# Designing a nanobody against a Pseudomonas PtrA-domain protein

The target is a co-regulatory protein PtrA N-terminal domain-containing protein from an unclassified Pseudomonas.

Target sequence: MNHFKSVLLAGAMLLSSTVYAEGGGDRTFAHIEELMRMQQASAMMLTDIEKMPKKDQAPMVGEHMKMLGDVMDQLSKATPDTAMSDKDKMVWMQKHQAIVADVLSQMRREHAMMFSLSHNLN

Starting nanobody, numbered sequentially along the chain: QVQLVESGGGSVQPGESLRLSCQASGRALSDFSMAWYRQAPGKQRELVARITRDGSTVYGDSAWGRFTISRDNTRNTVYLQMTSLNVEDTAVYYCNGIGRDSETGRLLGAYWGRGTQVTVSS

Predicted starting complex, target first:
């Protein structure tokens, strides 16, 4: 219960459409922050799907699974720039870990929804 | 450089209709799962309707039976036809797009328009 509320609070920041600062060509976190934006958008979409009647969930969850699969693929290949300071690498790793944790949570939620849809459980 | 621009908002009386438009630029709309969200003063942003890349549609509770989402890929535009409007429909309506390249699976990003005001008052 509390994990879902925490995820929803984090998702609220997504709606600000924040423009990331590029400190005179500083792209240190650009790729990981793009993945974070996609992860946050997918989390919001999944929350919306979960609120729908089951008949409406089926066409939406398939789309979500494809999108999340692409996020997972890019996340698994992401590495910090070798030129980063140790401090910046630590920040990068914290961002990466946060995204991984949320993606795993979304995968569990997808699986639960797909199981329910397949078995039509009451 | 994907941009989403909403239009068609305005002031109407209860029972009237409006059609909102969201024009995308910078990328073909066919690569996007598109949605309308709304945010009333003091409330959290909520899903109104979503249309997937393959044309499947789902609706939030607020839209039930009154609103229709559609897309015209030749005009690169998504529409929200709203009928039987009431005071509770007063909000800023936002267009949202979540994109991936259909040929490569590459994430194109998540984008928001700036919103269009809909006001329903007697």

Every structure and effect described here comes from a computational prediction of the interface, not from a measurement.

## CDR2, CDR3 and the helix around target Asp70

What happens on changing binder threonine 57 to lysine, isoleucine 98 to leucine and arginine 100 to tyrosine? Thr57 has no consistent partner, Ile98 meets target Met38, Ala41 and Met67, and Arg100 forms a salt bridge with target Asp70.

The result is a large predicted loss. The mutant cannot be placed reliably on the target, and no single mutation can be blamed.

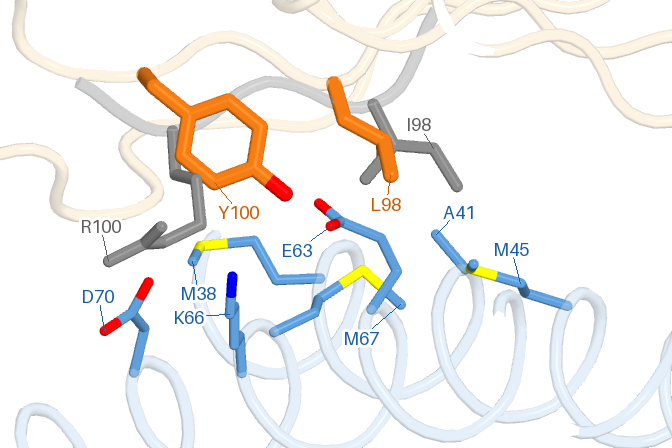
Isoleucine 98 to leucine and arginine 100 to tyrosine, with old side chains gray, new ones orange, and target residues, including Met38, Met67 and Asp70, blue. Each close-up shows one of several predicted models, with close polar atoms joined by dashes; the text counts only contacts that most of the models share.

How does glycine 105 to aspartate fare, where CDR3 only grazes target Asp70?

It brings a predicted loss. Asp105 forms a salt bridge with target Lys66, but the binder shifts, bringing its Arg53 near that lysine and giving up contacts with target Ala41, Glu63 and Val71. These costs may outweigh the new pairing.

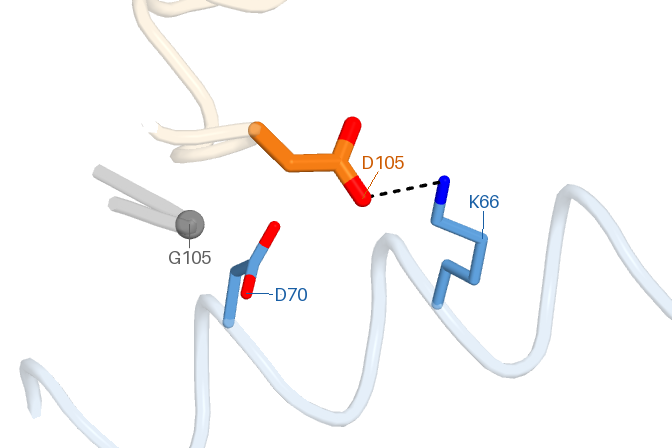
Glycine 105 to aspartate, beside target Lys66 and Asp70.

Does threonine 57 to alanine matter, at a CDR2 position with no lasting target contact?

A loss is predicted. Alanine finds no partner either, and although the binder moves, the contacts do not explain the result.

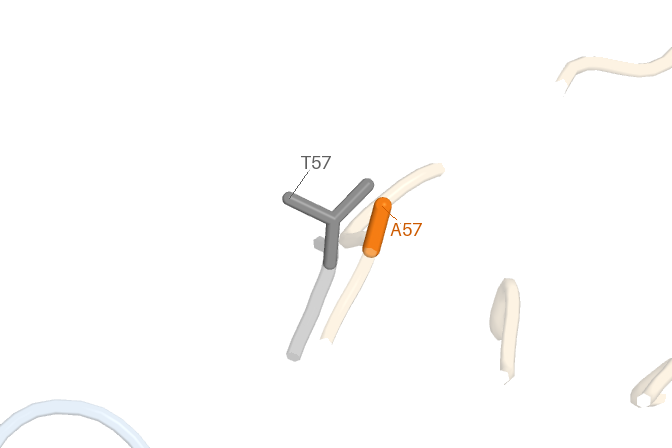
Threonine 57 to alanine, with no target residue close enough to draw.

What about glycine 99 to leucine, where CDR3 brushes target Met38?

This is a predicted gain, and the mutant becomes the incumbent, the design that later mutations build on. Leu99 has no steady contact itself. In the shifted complex, binder Arg100 pairs with target Glu63, and binder Leu107 gains packing with target Met67 and a backbone hydrogen bond to Asp70, while CDR2 loses some contacts. Leucine may act indirectly, by restricting the loop's flexibility.

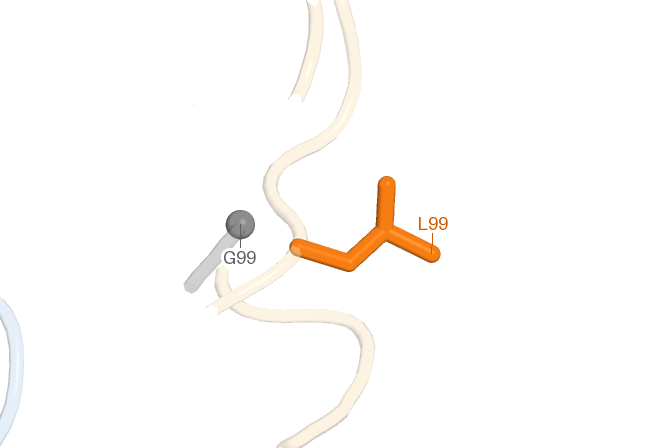
Glycine 99 to leucine, with no target residue within drawing distance.

What follows from alanine 28 to proline, arginine 100 to tyrosine and glycine 105 to aspartate together? Ala28 in CDR1 has no regular partner. Arg100 bridges to target Glu63 and Asp70 but lies against the like-charged Lys66, and Gly105 skims target Lys66 and Asp70.

The combination gives a predicted gain, and all three mutations are kept. Tyr100 rests against target Lys66, which Asp105 holds through a salt bridge and a backbone hydrogen bond. Since Asp105 alone brought a loss earlier, its value probably depends on its surroundings, perhaps on Leu99 or the removal of Arg100's positive charge.

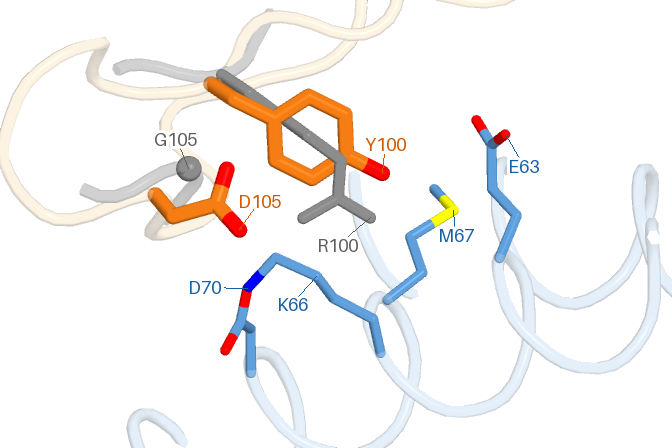
Arginine 100 to tyrosine and glycine 105 to aspartate, with target Glu63, Lys66, Met67 and Asp70.

## The target's methionines and Lys66

How does the incumbent respond to arginine 50 to tyrosine, glycine 109 to arginine and tyrosine 111 to phenylalanine? Arg50 in CDR2 lightly touches target Met45 and Met60. In CDR3, Gly109 grazes target Met38 and Tyr111 makes no lasting contact.

The predicted loss is large, and no dependable complex emerges. Crowding at position 50 or 109 is plausible, but the effects cannot be separated.

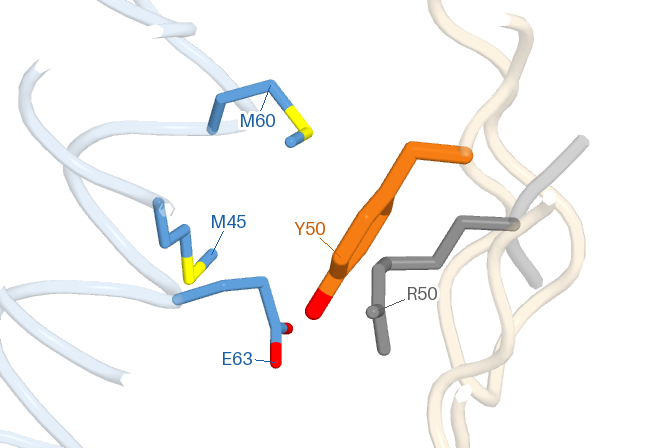
Arginine 50 to tyrosine, near target Met45, Met60 and Glu63.

What if the only mutation is aspartate 105 to glycine, reverting the residue paired with target Lys66?

A large predicted loss follows. The backbone hydrogen bond survives, but the salt bridge goes, as does packing against that lysine by binder residues 100 and 105. This isolates the aspartate side chain as important in the incumbent, probably as an anchor for the loop.

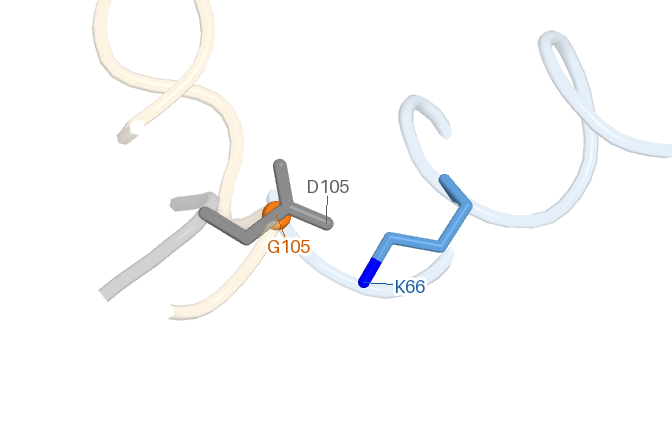
Aspartate 105 to glycine, beside target Lys66.

What comes of serine 33 to glycine, leucine 107 to isoleucine and alanine 110 to serine? Leu107 lies against target Met38, Met67 and Asp70, with backbone hydrogen bonds to Asp70 and Gln74. Ser33 just reaches target Glu63, and Ala110 skims target Arg37, Met38 and Ala41.

The mutant shows a large predicted loss and has no trustworthy placement. Isoleucine branches closer to the backbone and may fit Leu107's site poorly, though either other mutation could be responsible.

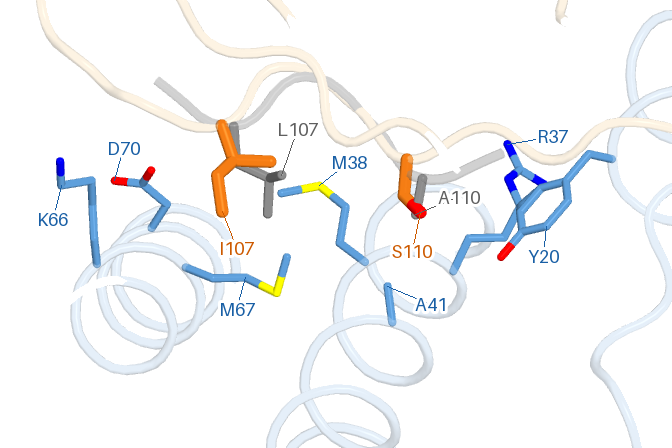
Leucine 107 to isoleucine and alanine 110 to serine, with target residues including Arg37, Met38, Met67 and Asp70.

## The surface from target Pro59 to Glu63

Does serine 33 to threonine make a difference, where CDR1 brushes target Glu63?

It gives a predicted loss. Threonine touches Glu63 just as lightly, while the binder shifts and its Arg50 forms a salt bridge with target Asp48. These contacts offer no clear cause.

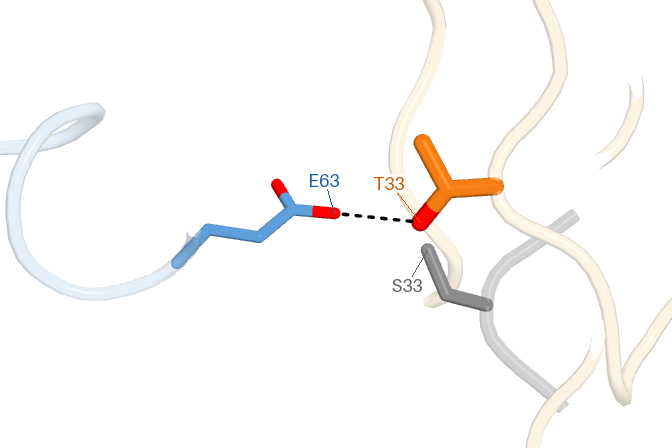
Serine 33 to threonine, near target Glu63.

What does serine 56 to leucine do, at a CDR2 position without a steady partner?

It yields a predicted gain and joins the incumbent. Leu56 settles against target Pro59 and Met60, and binder Val58 picks up target Asp56. Burying nonpolar surface probably outweighs the approach of binder Asp54 to the like-charged target Glu63.

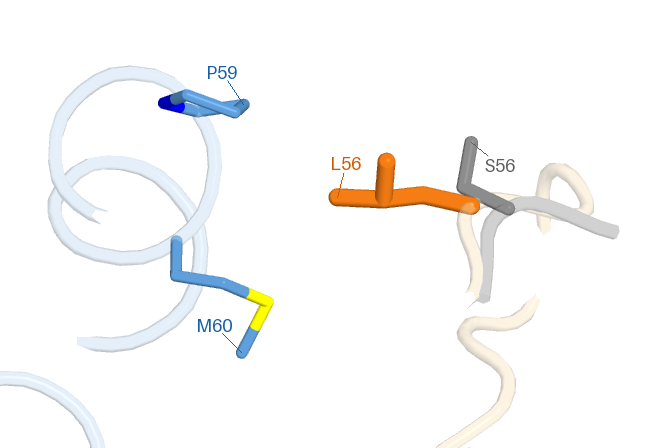
Serine 56 to leucine, with target Pro59 and Met60.

What is the effect of threonine 52 to aspartate, tyrosine 100 to histidine and aspartate 105 to isoleucine? Thr52 in CDR2 contacts target Glu63, while the other two hold target Lys66.

The prediction is a large loss, with the binder's position uncertain. Isoleucine cannot keep the salt bridge, and Asp52 may repel target Glu63, though neither effect is isolated here.

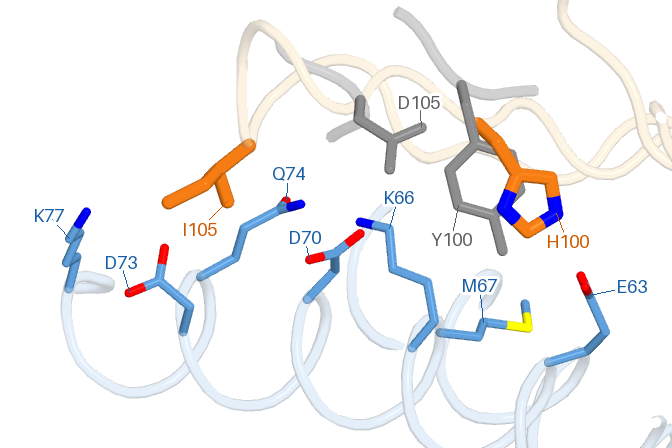
Aspartate 105 to isoleucine and tyrosine 100 to histidine, laid onto the earlier design's pose near target Glu63, Lys66 and Asp70.

## CDR3 between target Asp70 and Met38

Where do arginine 50 to methionine, aspartate 105 to glutamine and leucine 107 to valine lead? Arg50 grazes target Met45 and Met60, Asp105 pairs with target Lys66, and Leu107 engages target Met38, Met67, Asp70 and Gln74.

They lead to a large predicted loss, without a reliable complex. Glutamine lacks aspartate's charge and valine has less reach than leucine, so both may contribute, as might Met50.

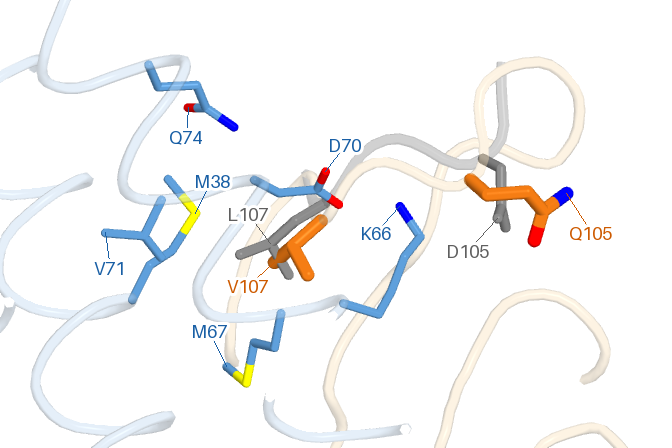
Leucine 107 to valine and aspartate 105 to glutamine, laid onto the earlier design's pose near target Met38, Lys66, Met67 and Asp70.

How about arginine 106 to lysine, at a residue in glancing contact with target Lys66 and Asp70?

The prediction is essentially unchanged, and the incumbent keeps arginine. Lys106 lies near the like-charged target Lys77. The swap is probably tolerated because it preserves charge at a peripheral position.

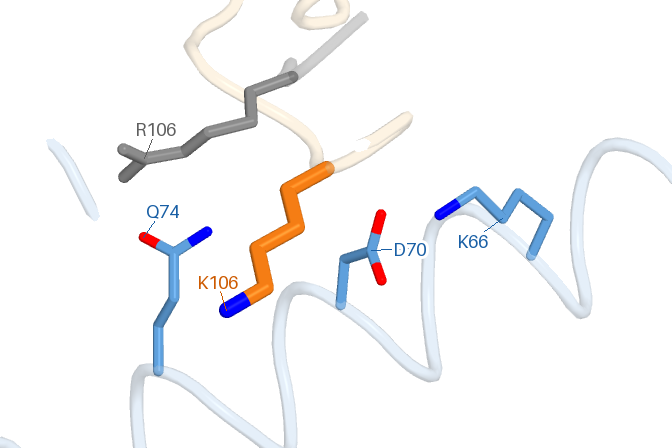
Arginine 106 to lysine, with target Lys66, Asp70 and Gln74.

What happens with alanine 110 to tyrosine, where the binder lightly meets target Arg37, Met38 and Ala41?

A large loss is predicted, and no convincing arrangement of the two chains remains. There may be too little room here for an aromatic ring.

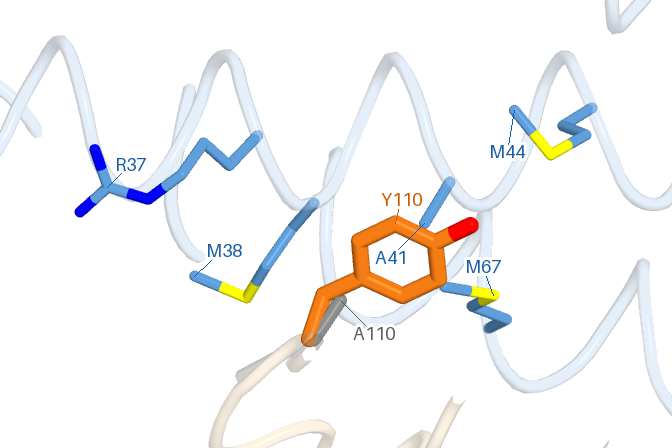
Alanine 110 to tyrosine, laid onto the earlier design's pose near target Arg37, Met38 and Ala41.

How does glycine 109 to proline turn out, at a residue that skims target Met38?

The outcome is a large predicted loss. Pro109 contacts target Glu34, but binder Tyr100 no longer rests on target Lys66. Proline's rigid backbone may distort the loop.

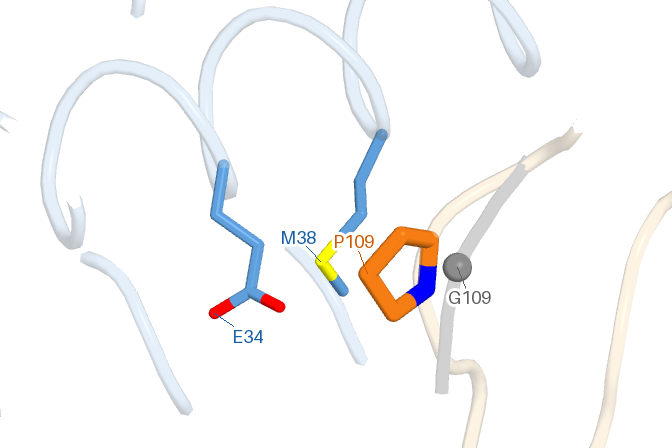
Glycine 109 to proline near target Glu34 and Met38, with the old binder laid onto the new pose.

## The whole interface

The best design carries alanine 28 to proline, serine 56 to leucine, glycine 99 to leucine, arginine 100 to tyrosine and glycine 105 to aspartate. It shows a large predicted gain over the start, with a confidently modelled interface.

Final sequence: QVQLVESGGGSVQPGESLRLSCQASGRPLSDFSMAWYRQAPGKQRELVARITRDGLTVYGDSAWGRFTISRDNTRNTVYLQMTSLNVEDTAVYYCNGILYDSETDRLLGAYWGRGTQVTVSS

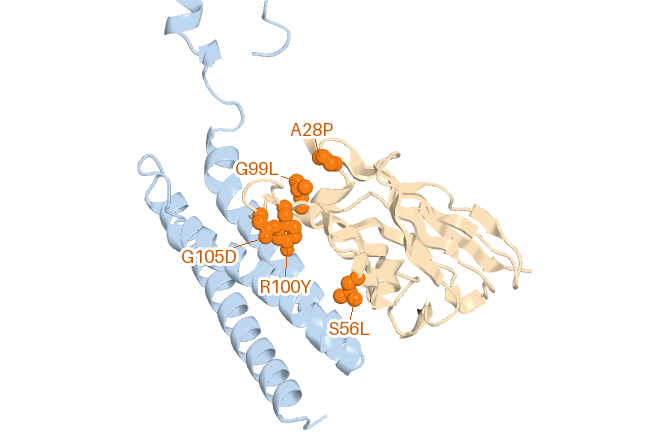
The final complex, with the target pale blue, the binder pale orange and side chains that differ from the start as orange spheres.

The predictions favor nonpolar side chains against this target's methionine-rich helices: binder Leu56 on target Pro59 and Met60, Val58 on Met52 and Met60, Ile98 on Met67, and Leu107 on Met38 and Met67. Binder framework residues Tyr37, Leu47 and Trp112, never mutated here, cover target Met44 and Asp48, with Tyr37 hydrogen-bonding to the aspartate.

At target Lys66, they favor a negative charge at binder position 105, in a loop that also carries Leu99 and Tyr100. The separate contributions of Tyr100 and Pro28 remain unknown.

They disfavor removing Asp105 from that loop, a bulky ring at binder position 110 and proline at 109. They also favor keeping binder Ser33 and Thr57, a reminder that a residue with little target contact can still matter.